# Substitutions in a nanobody against a UspA-family nucleotide-binding protein

The target is a nucleotide-binding protein of the UspA family, the universal stress proteins; the sequence shown may be only one domain of it. The binder is a nanobody of 117 residues. Every structure here is a model, and each binding effect was predicted by scoring modelled interfaces, not measured at the bench.

Target sequence: MYSDVLMPTDGSRSANGALRHVIEIASQWDATLHVLYVVDTRLARSGPLLETLRDEGRRAVRDVEVAGTQAGLTVVTEVTEGTPHEVILDYASGHGVDMIVMGTHGRTGLDRVVIGSVAERVVRQSPVPVLTVRFREP

Starting nanobody sequence: QVQLVESGGGLVQAGGSLRLSCAASGIIIKHYLMAWYRQDPGKQRALVARILFGGRTKYDDSVKGRFTISRDNAKNTVHLQMNSLKPEDTAVYYCNAFDIWELENYWGQGTQVTVSS

Folding the sequences together gives this model.
């Protein structure tokens, strides 16, 4: 049913909540897990801040890759710059993604509105099923 | 502090069975990726079986149909039922818990399984 599942991540704990669900779903169909971090160019366009966000993105996708691989999944990672919802939708189209799994909240300590807006826009515009996961404090 | 304590290993004749148990404390096992690994002398630990958050199981090809991983969330224990044992199954078996949030592995002390011809 599903061959390719996309999980956008910003490295937050709420993204880890989505990770449990994506592991279960991808494992059911032996799907490839795509992990995508978008460096939001509305926040940083050049210089040391952009490089810091790129480094954060590489760490975030690697952390998810470690967890997914530990669960026995094939994982592909990417860090891409741009407007988050646009990059997510373009990635899904360009890589034949069958489902998007994402959290509804973003980074702890940051304005959650931007991350919530990303999920909303992805849900409204996605040509494939979107599973949204709400992180609940344990 | 996380502790995983294996039991149930021992000496058994080929064709026999053993049931390994892993008692966990300091974690709630249903929130972890739980697995059994084996280690042969001079080699790295190799996955034998894993159980996912929702109970889905995965096995190394060499043990499919012979071994069954299960967990009892109420007792906070994980088991490995080992049937139709072969001399090649001789190894130290380890219980593993993996925390996907902290990217931490927790290991038990290991229990020896020896299968004689």

Numbering is sequential along each chain, so the nanobody positions do not follow an antibody numbering scheme.

The site on the target is formed mostly by two helical stretches. One supplies N16, L19, R20, I23, E24, S27 and Q28; the other supplies D63, V66, A67, Q70 and A71, with G72 in the loop just after it. Nonpolar side chains such as L19, I23, V66 and A67 sit among charged and polar ones such as R20, E24, D63 and Q70. A binder therefore has to cover greasy surface while satisfying polar groups around it.

In the starting model, CDR3 of the nanobody covered much of the nonpolar surface. Its F98 lay against target A67 and Q70, I100 against L19, R20 and A67, and L103 against D63 and V66, while N105 hydrogen-bonded to Q70. From CDR2, R50 and R56 reached backbone groups of Q70 and S27, and F53 and G54 used their own backbones to hydrogen-bond E24. CDR1 contributed L33, next to Q70 and A71.

## E102T

The first mutant changed E102, in CDR3, to threonine. The glutamate had no steady contact with the target, although its neighbors I100, W101 and L103 all did.

The mutant was a better predicted binder than the starting design and became the incumbent. T102 made no steady contact either, but I100 now also packed against target I23. That extra nonpolar contact may have contributed, though the contacts do not fully explain the gain.

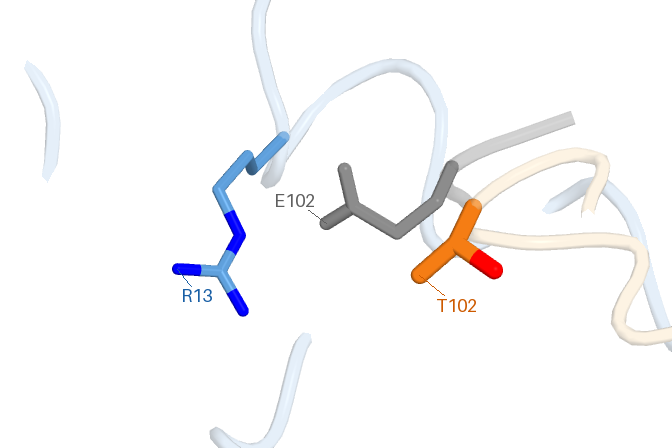
Close-up of E102T with target residue R13; the old side chain is gray, the new one orange and the target blue. These views use one predicted model apiece and draw its polar contacts as dashes; the text follows the consensus of the predictions, so the two can differ.

## G54Q

Next came G54 in CDR2, replaced by glutamine. The glycine had no side chain to offer, and its link to the target was a backbone hydrogen bond to E24.

The calculation put this mutant level with the incumbent, which stayed in place. Q54 kept the backbone hydrogen bond and added side-chain contact with E24. The extra contact probably brought little because the main interaction at this position was already made by the backbone.

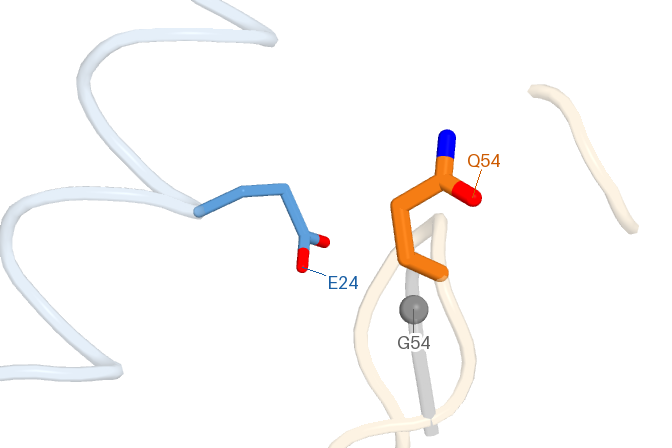
Close-up of G54Q beside target residue E24.

## R50T

This substitution shortened R50, a CDR2 residue whose side chain hydrogen-bonded to the backbone of Q70 and lay against A71.

The modelled interface deteriorated sharply, and the incumbent was retained. The model did not place the mutant reliably, so T50's contacts cannot be described. Threonine is polar but much shorter than arginine and uncharged, so it probably could not replace the arginine's reach to Q70.

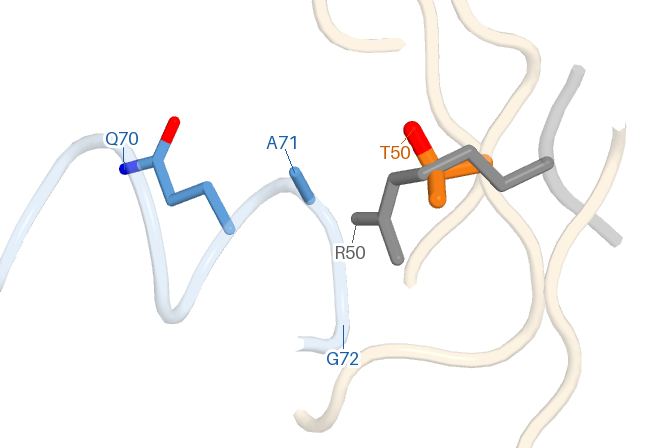
Close-up of R50T with target residues Q70, A71 and G72.

## I100F

I100 sits in the middle of CDR3. In the incumbent it nestled among L19, R20, I23 and A67, a largely nonpolar group, and here it was exchanged for phenylalanine.

The calculation strongly disfavored the mutant, so the incumbent was unchanged. No dependable placement emerged for F100. Since phenylalanine is also nonpolar, the likelier problem is size: a bulky aromatic ring may not fit where isoleucine did.

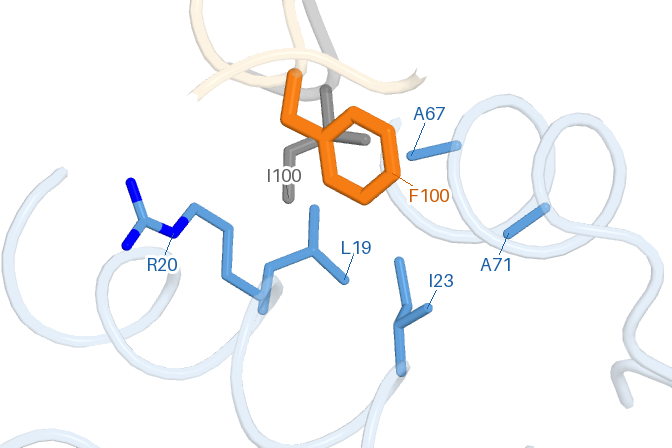
Close-up of I100F with target residues L19, R20, I23, A67 and A71.

## W101D

W101, the next residue in CDR3, lay against N16, G17 and F135 of the target. The substitution traded this large aromatic side chain for a small, acidic aspartate.

Predicted binding was essentially unchanged, and the incumbent held its place. D101 formed a salt bridge with R20, and the backbone of H31 in the nanobody gained a hydrogen bond to the same arginine. The new charge pairing plausibly offset the lost aromatic contacts.

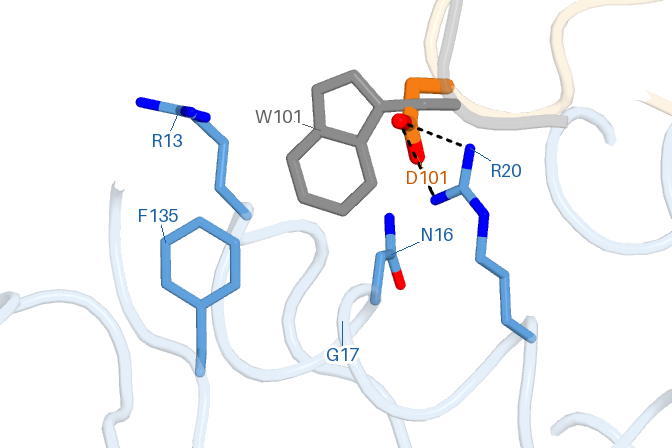
Close-up of W101D with target residues R13, N16, G17, R20 and F135.

## R56I

R56 lies toward the end of CDR2. Its side chain hydrogen-bonded to the backbone of S27 and rested against S27 and Q28. Isoleucine, which is nonpolar and uncharged, took its place.

This mutant was expected to enhance affinity and was carried forward as the new incumbent. I56 still packed against S27 and Q28, although the arginine's hydrogen bond was gone. One plausible reason is that isoleucine kept the contact without the cost of partly burying a charged group.

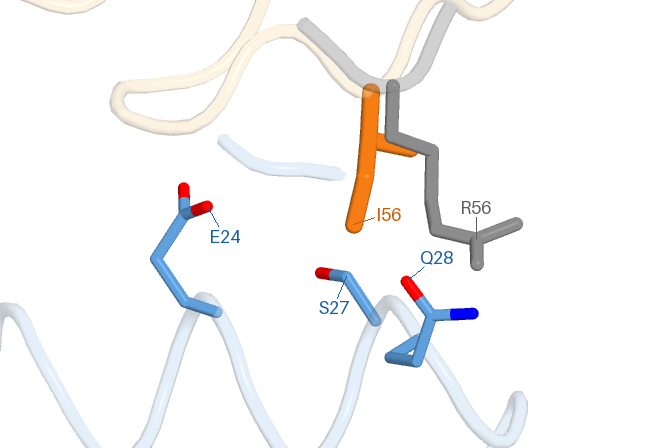
Close-up of R56I with target residues E24, S27 and Q28.

## R50A

Position 50 was tested again, this time with alanine. In the incumbent, R50 still hydrogen-bonded to the backbone of Q70 and packed against A71.

A large loss of affinity was predicted, and the incumbent remained. Once more the model gave no trustworthy position for the new residue. Alanine is small and has no polar side-chain group, so it could not make the arginine's hydrogen bond, which fits the result for R50T.

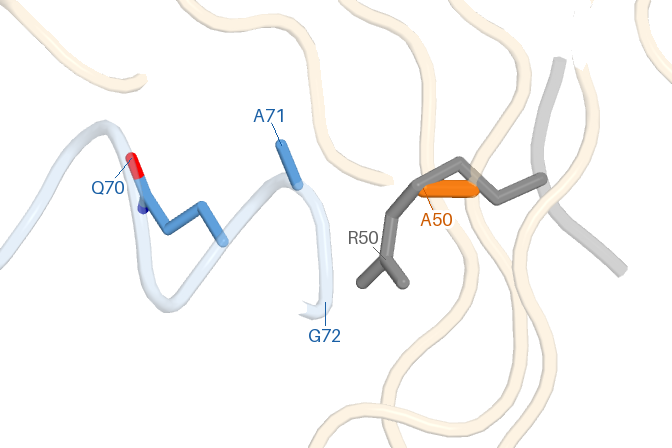
Close-up of R50A with target residues Q70, A71 and G72.

## W101M

At W101, the substitution was now methionine, a flexible nonpolar residue. In the current incumbent, the tryptophan made only light contact with N16, R20 and F135.

Neither design was clearly favored by the calculation, so the incumbent stayed. M101 made similarly slight contact, now with R13 and N16. With so little interaction at stake on either side, a small effect is unsurprising.

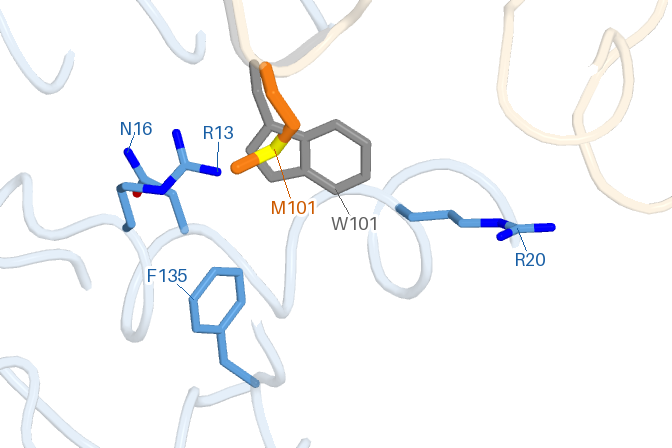
Close-up of W101M with target residues R13, N16, R20 and F135.

## I100Y

I100 was revisited with tyrosine, which is aromatic like phenylalanine but carries a hydroxyl group. The isoleucine was packed against L19, R20, I23 and A67.

The mutant was a far poorer predicted binder and did not displace the incumbent. Y100 kept contact with R20 and I23 but lost L19 and A67. Nearby, L103 lost its packing on V66, and F53 gave up both its packing and its backbone hydrogen bond to E24, gaining contact with H21 instead. L52 newly packed against E24, and I56 formed a backbone hydrogen bond to it, but these gains evidently did not compensate. As with phenylalanine, the larger side chain probably fit poorly.

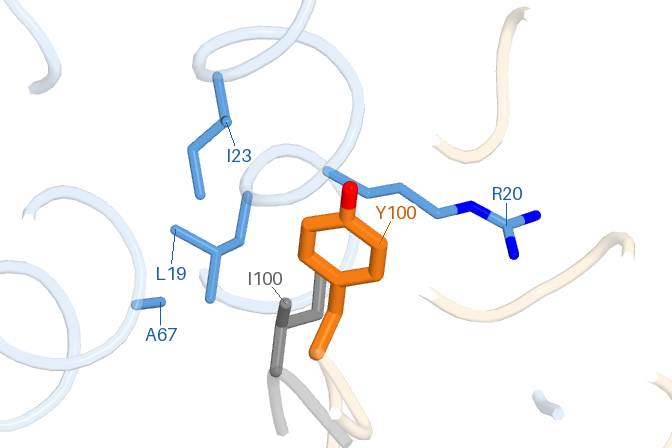
Close-up of I100Y with target residues L19, R20, I23 and A67.

## R50M and F98T

This mutant carried two substitutions. R50, which hydrogen-bonded to the backbone of Q70 and packed on A71, became methionine; F98 in CDR3, which packed on A67 and Q70, became threonine.

Together they were predicted to reduce affinity greatly, and the incumbent stood. Neither new side chain could be placed with confidence. Methionine has length but no charge to replace arginine's, while threonine is smaller and more polar than phenylalanine. Because the two changes came together, their shares of the loss cannot be separated.

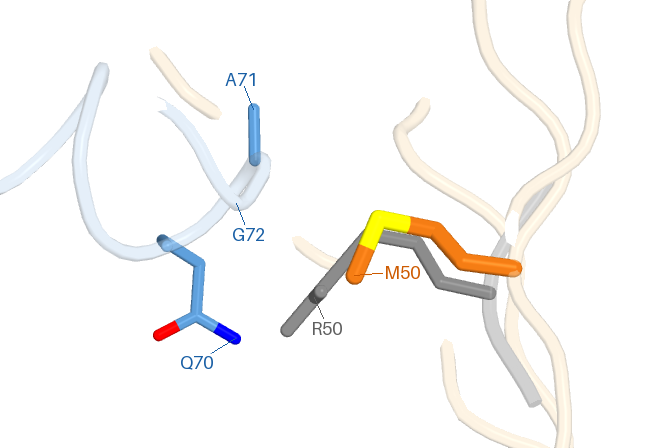
Close-up of R50M with target residues Q70, A71 and G72.

## F53N

F53 in CDR2 packed against R20 and E24 and made a backbone hydrogen bond to E24. Asparagine, smaller and polar, replaced it.

The modelled interface deteriorated, though less severely than with the changes at R50, and the incumbent was kept. N53 still touched R20 but lost both interactions with E24. The hydrogen bond between the nanobody's H31 and target R20 disappeared too. The loss of aromatic surface probably weakened the packing here.

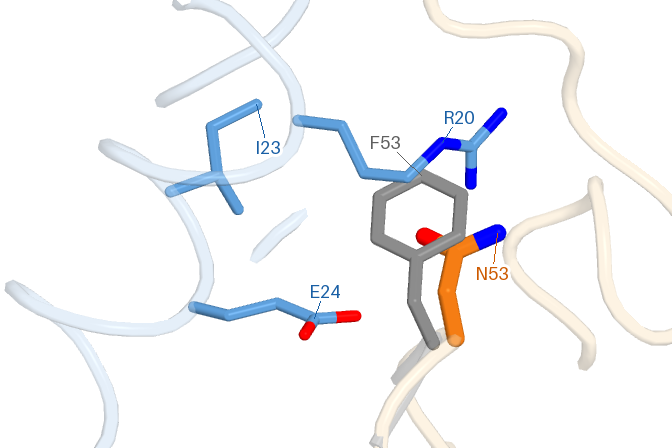
Close-up of F53N with target residues R20, I23 and E24.

## K58T

K58 lies just beyond the main CDR2 contacts. Its long, positively charged side chain only grazed S27, A71 and G72, and threonine replaced it.

Predicted affinity hardly moved, leaving the incumbent as it was. T58 made no steady contact with the target. The lysine's slight contacts were probably worth little to begin with.

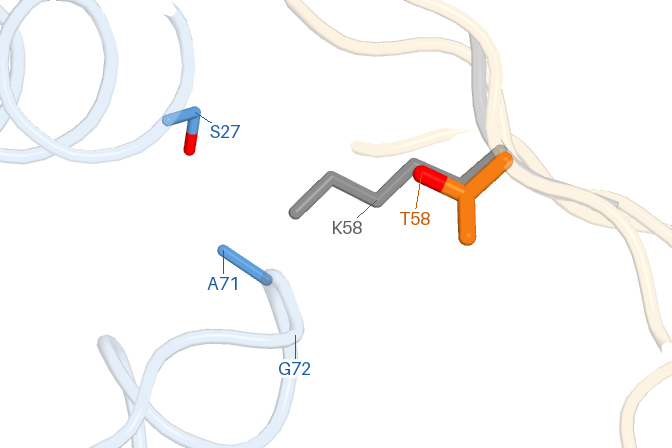
Close-up of K58T with target residues S27, A71 and G72.

## L52D and F53P

Two neighboring CDR2 residues changed at once. L52, which packed on A71, became aspartate, and F53, with its packing on R20 and E24 and its backbone hydrogen bond to E24, became proline.

The pair was strongly disfavored by the calculation, and the incumbent was not replaced. Neither residue had a reliable modelled position. Placing a charged aspartate where leucine met nonpolar A71 is a plausible liability, but the proline may have mattered as much; this mutant cannot tell them apart.

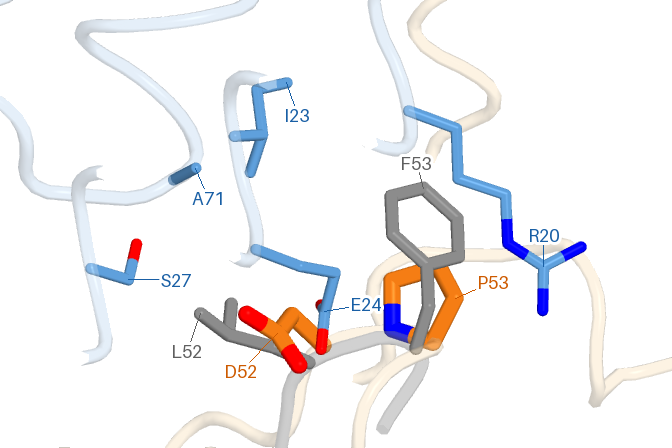
Close-up of F53P and L52D, laid onto the earlier design's pose, with target residues R20, I23, E24, S27 and A71.

## F53H

F53 was next replaced by histidine, which is more polar but still has an aromatic ring. The phenylalanine's contacts were the same as before: packing on R20 and E24, plus the backbone hydrogen bond to E24.

This mutant came out on a par with the incumbent, which was retained. H53 packed on R20 and preserved the backbone hydrogen bond, losing only the packing on E24. Keeping an aromatic ring may explain why histidine was tolerated better than asparagine.

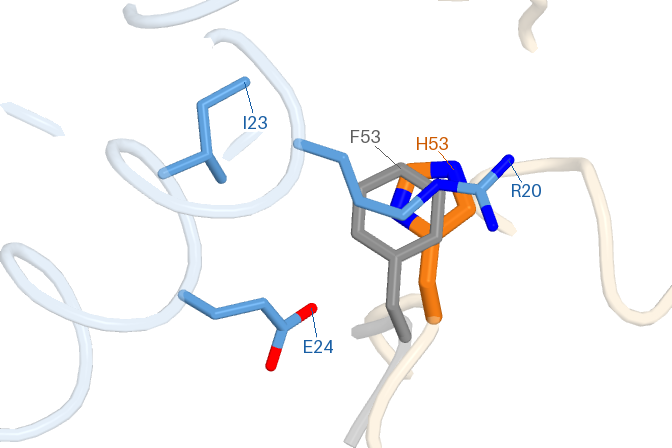
Close-up of F53H with target residues R20, I23 and E24.

## G54A and K58S

Two small CDR2 changes were combined. G54, with its backbone hydrogen bond to E24, became alanine; K58, which lightly touched S27, A71 and G72, became serine.

The calculation found no meaningful difference, so the incumbent carried on. A54 kept the backbone hydrogen bond, while S58 had no steady contact. Alanine adds only a small side chain to glycine, which is consistent with the bond surviving.

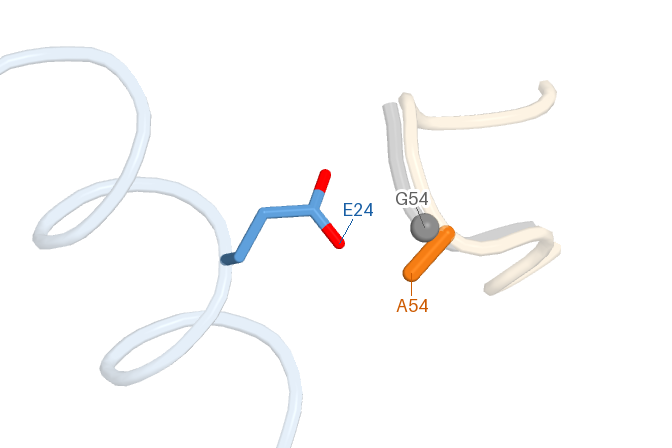
Close-up of G54A beside target residue E24.

## W101Y and E104I

Both substitutions in this mutant were in CDR3. W101, in light contact with N16, R20 and F135, became tyrosine. E104, which had no steady contact with the target, became isoleucine.

The modelled interface improved, and this mutant became the incumbent. Y101 packed against L19, while I104 remained without steady contact. Elsewhere, H31 lost its hydrogen bond to R20 and L33 lost its packing on Q70. Tyrosine's aromatic contact with nonpolar L19 may have helped, but E104I was never tested alone, so the gain belongs to the pair.

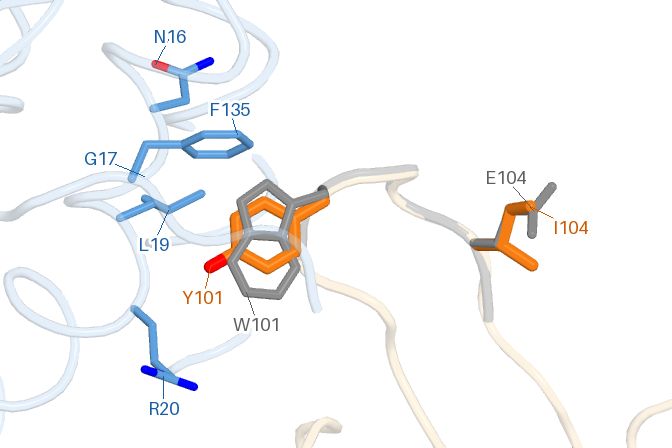
Close-up of W101Y and E104I with target residues N16, G17, L19, R20 and F135.

## The final design

The last incumbent was the best design overall. It combined E102T, R56I, W101Y and E104I, and was a far better predicted binder than the starting nanobody, with a confidently modelled interface.

Final nanobody sequence: QVQLVESGGGLVQAGGSLRLSCAASGIIIKHYLMAWYRQDPGKQRALVARILFGGITKYDDSVKGRFTISRDNAKNTVHLQMNSLKPEDTAVYYCNAFDIYTLINYWGQGTQVTVSS

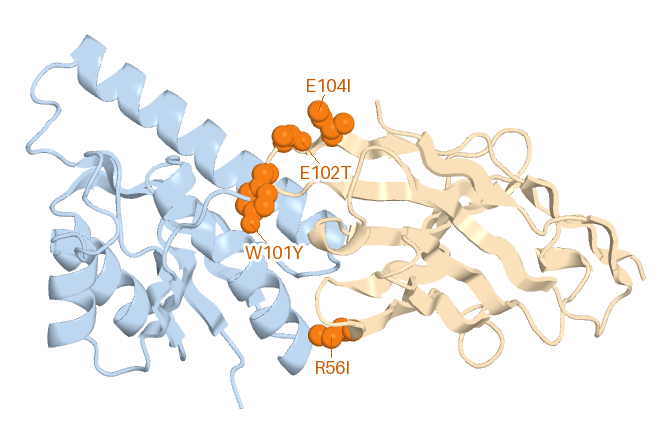
The whole final complex, with the target pale blue, the nanobody pale orange and the side chains that differ from the start as orange spheres.

## What this target wants from a binder

The predictions favor keeping arginine at position 50. Its side chain hydrogen-bonded to the backbone of Q70 and packed on A71, and both single replacements, threonine and alanine, were heavily penalized. Methionine also failed, but only alongside F98T.

At position 100, they favor a compact, branched nonpolar side chain. Isoleucine fit among L19, R20, I23 and A67, whereas phenylalanine and tyrosine were both much worse. Larger aromatics are best avoided there.

Position 53 appears to want an aromatic ring near R20, together with the backbone hydrogen bond to E24. Phenylalanine and histidine were comparable, and asparagine was worse. The paired L52D and F53P result argues against that combination without showing which change did the harm.

At position 56, nonpolar isoleucine against S27 and Q28 was preferred to arginine, even at the cost of a hydrogen bond. Position 54 mainly needs to preserve its backbone hydrogen bond to E24; glycine and glutamine were equivalent, and alanine was tolerated alongside K58S. Position 58 seems undemanding, since losing the lysine's light contacts cost little.

Position 101 is adaptable. Aspartate and methionine each matched tryptophan, and tyrosine appeared in an improved pair whose credit cannot be divided. Replacing E102 with threonine helped on its own, though for reasons the contacts leave partly open.

F98, L103 and N105 also carry contacts in the final model, with A67 and Q70, with D63, V66 and A67, and with Q70 respectively. Keeping them is sensible, but none was tested alone, so their individual importance remains an inference.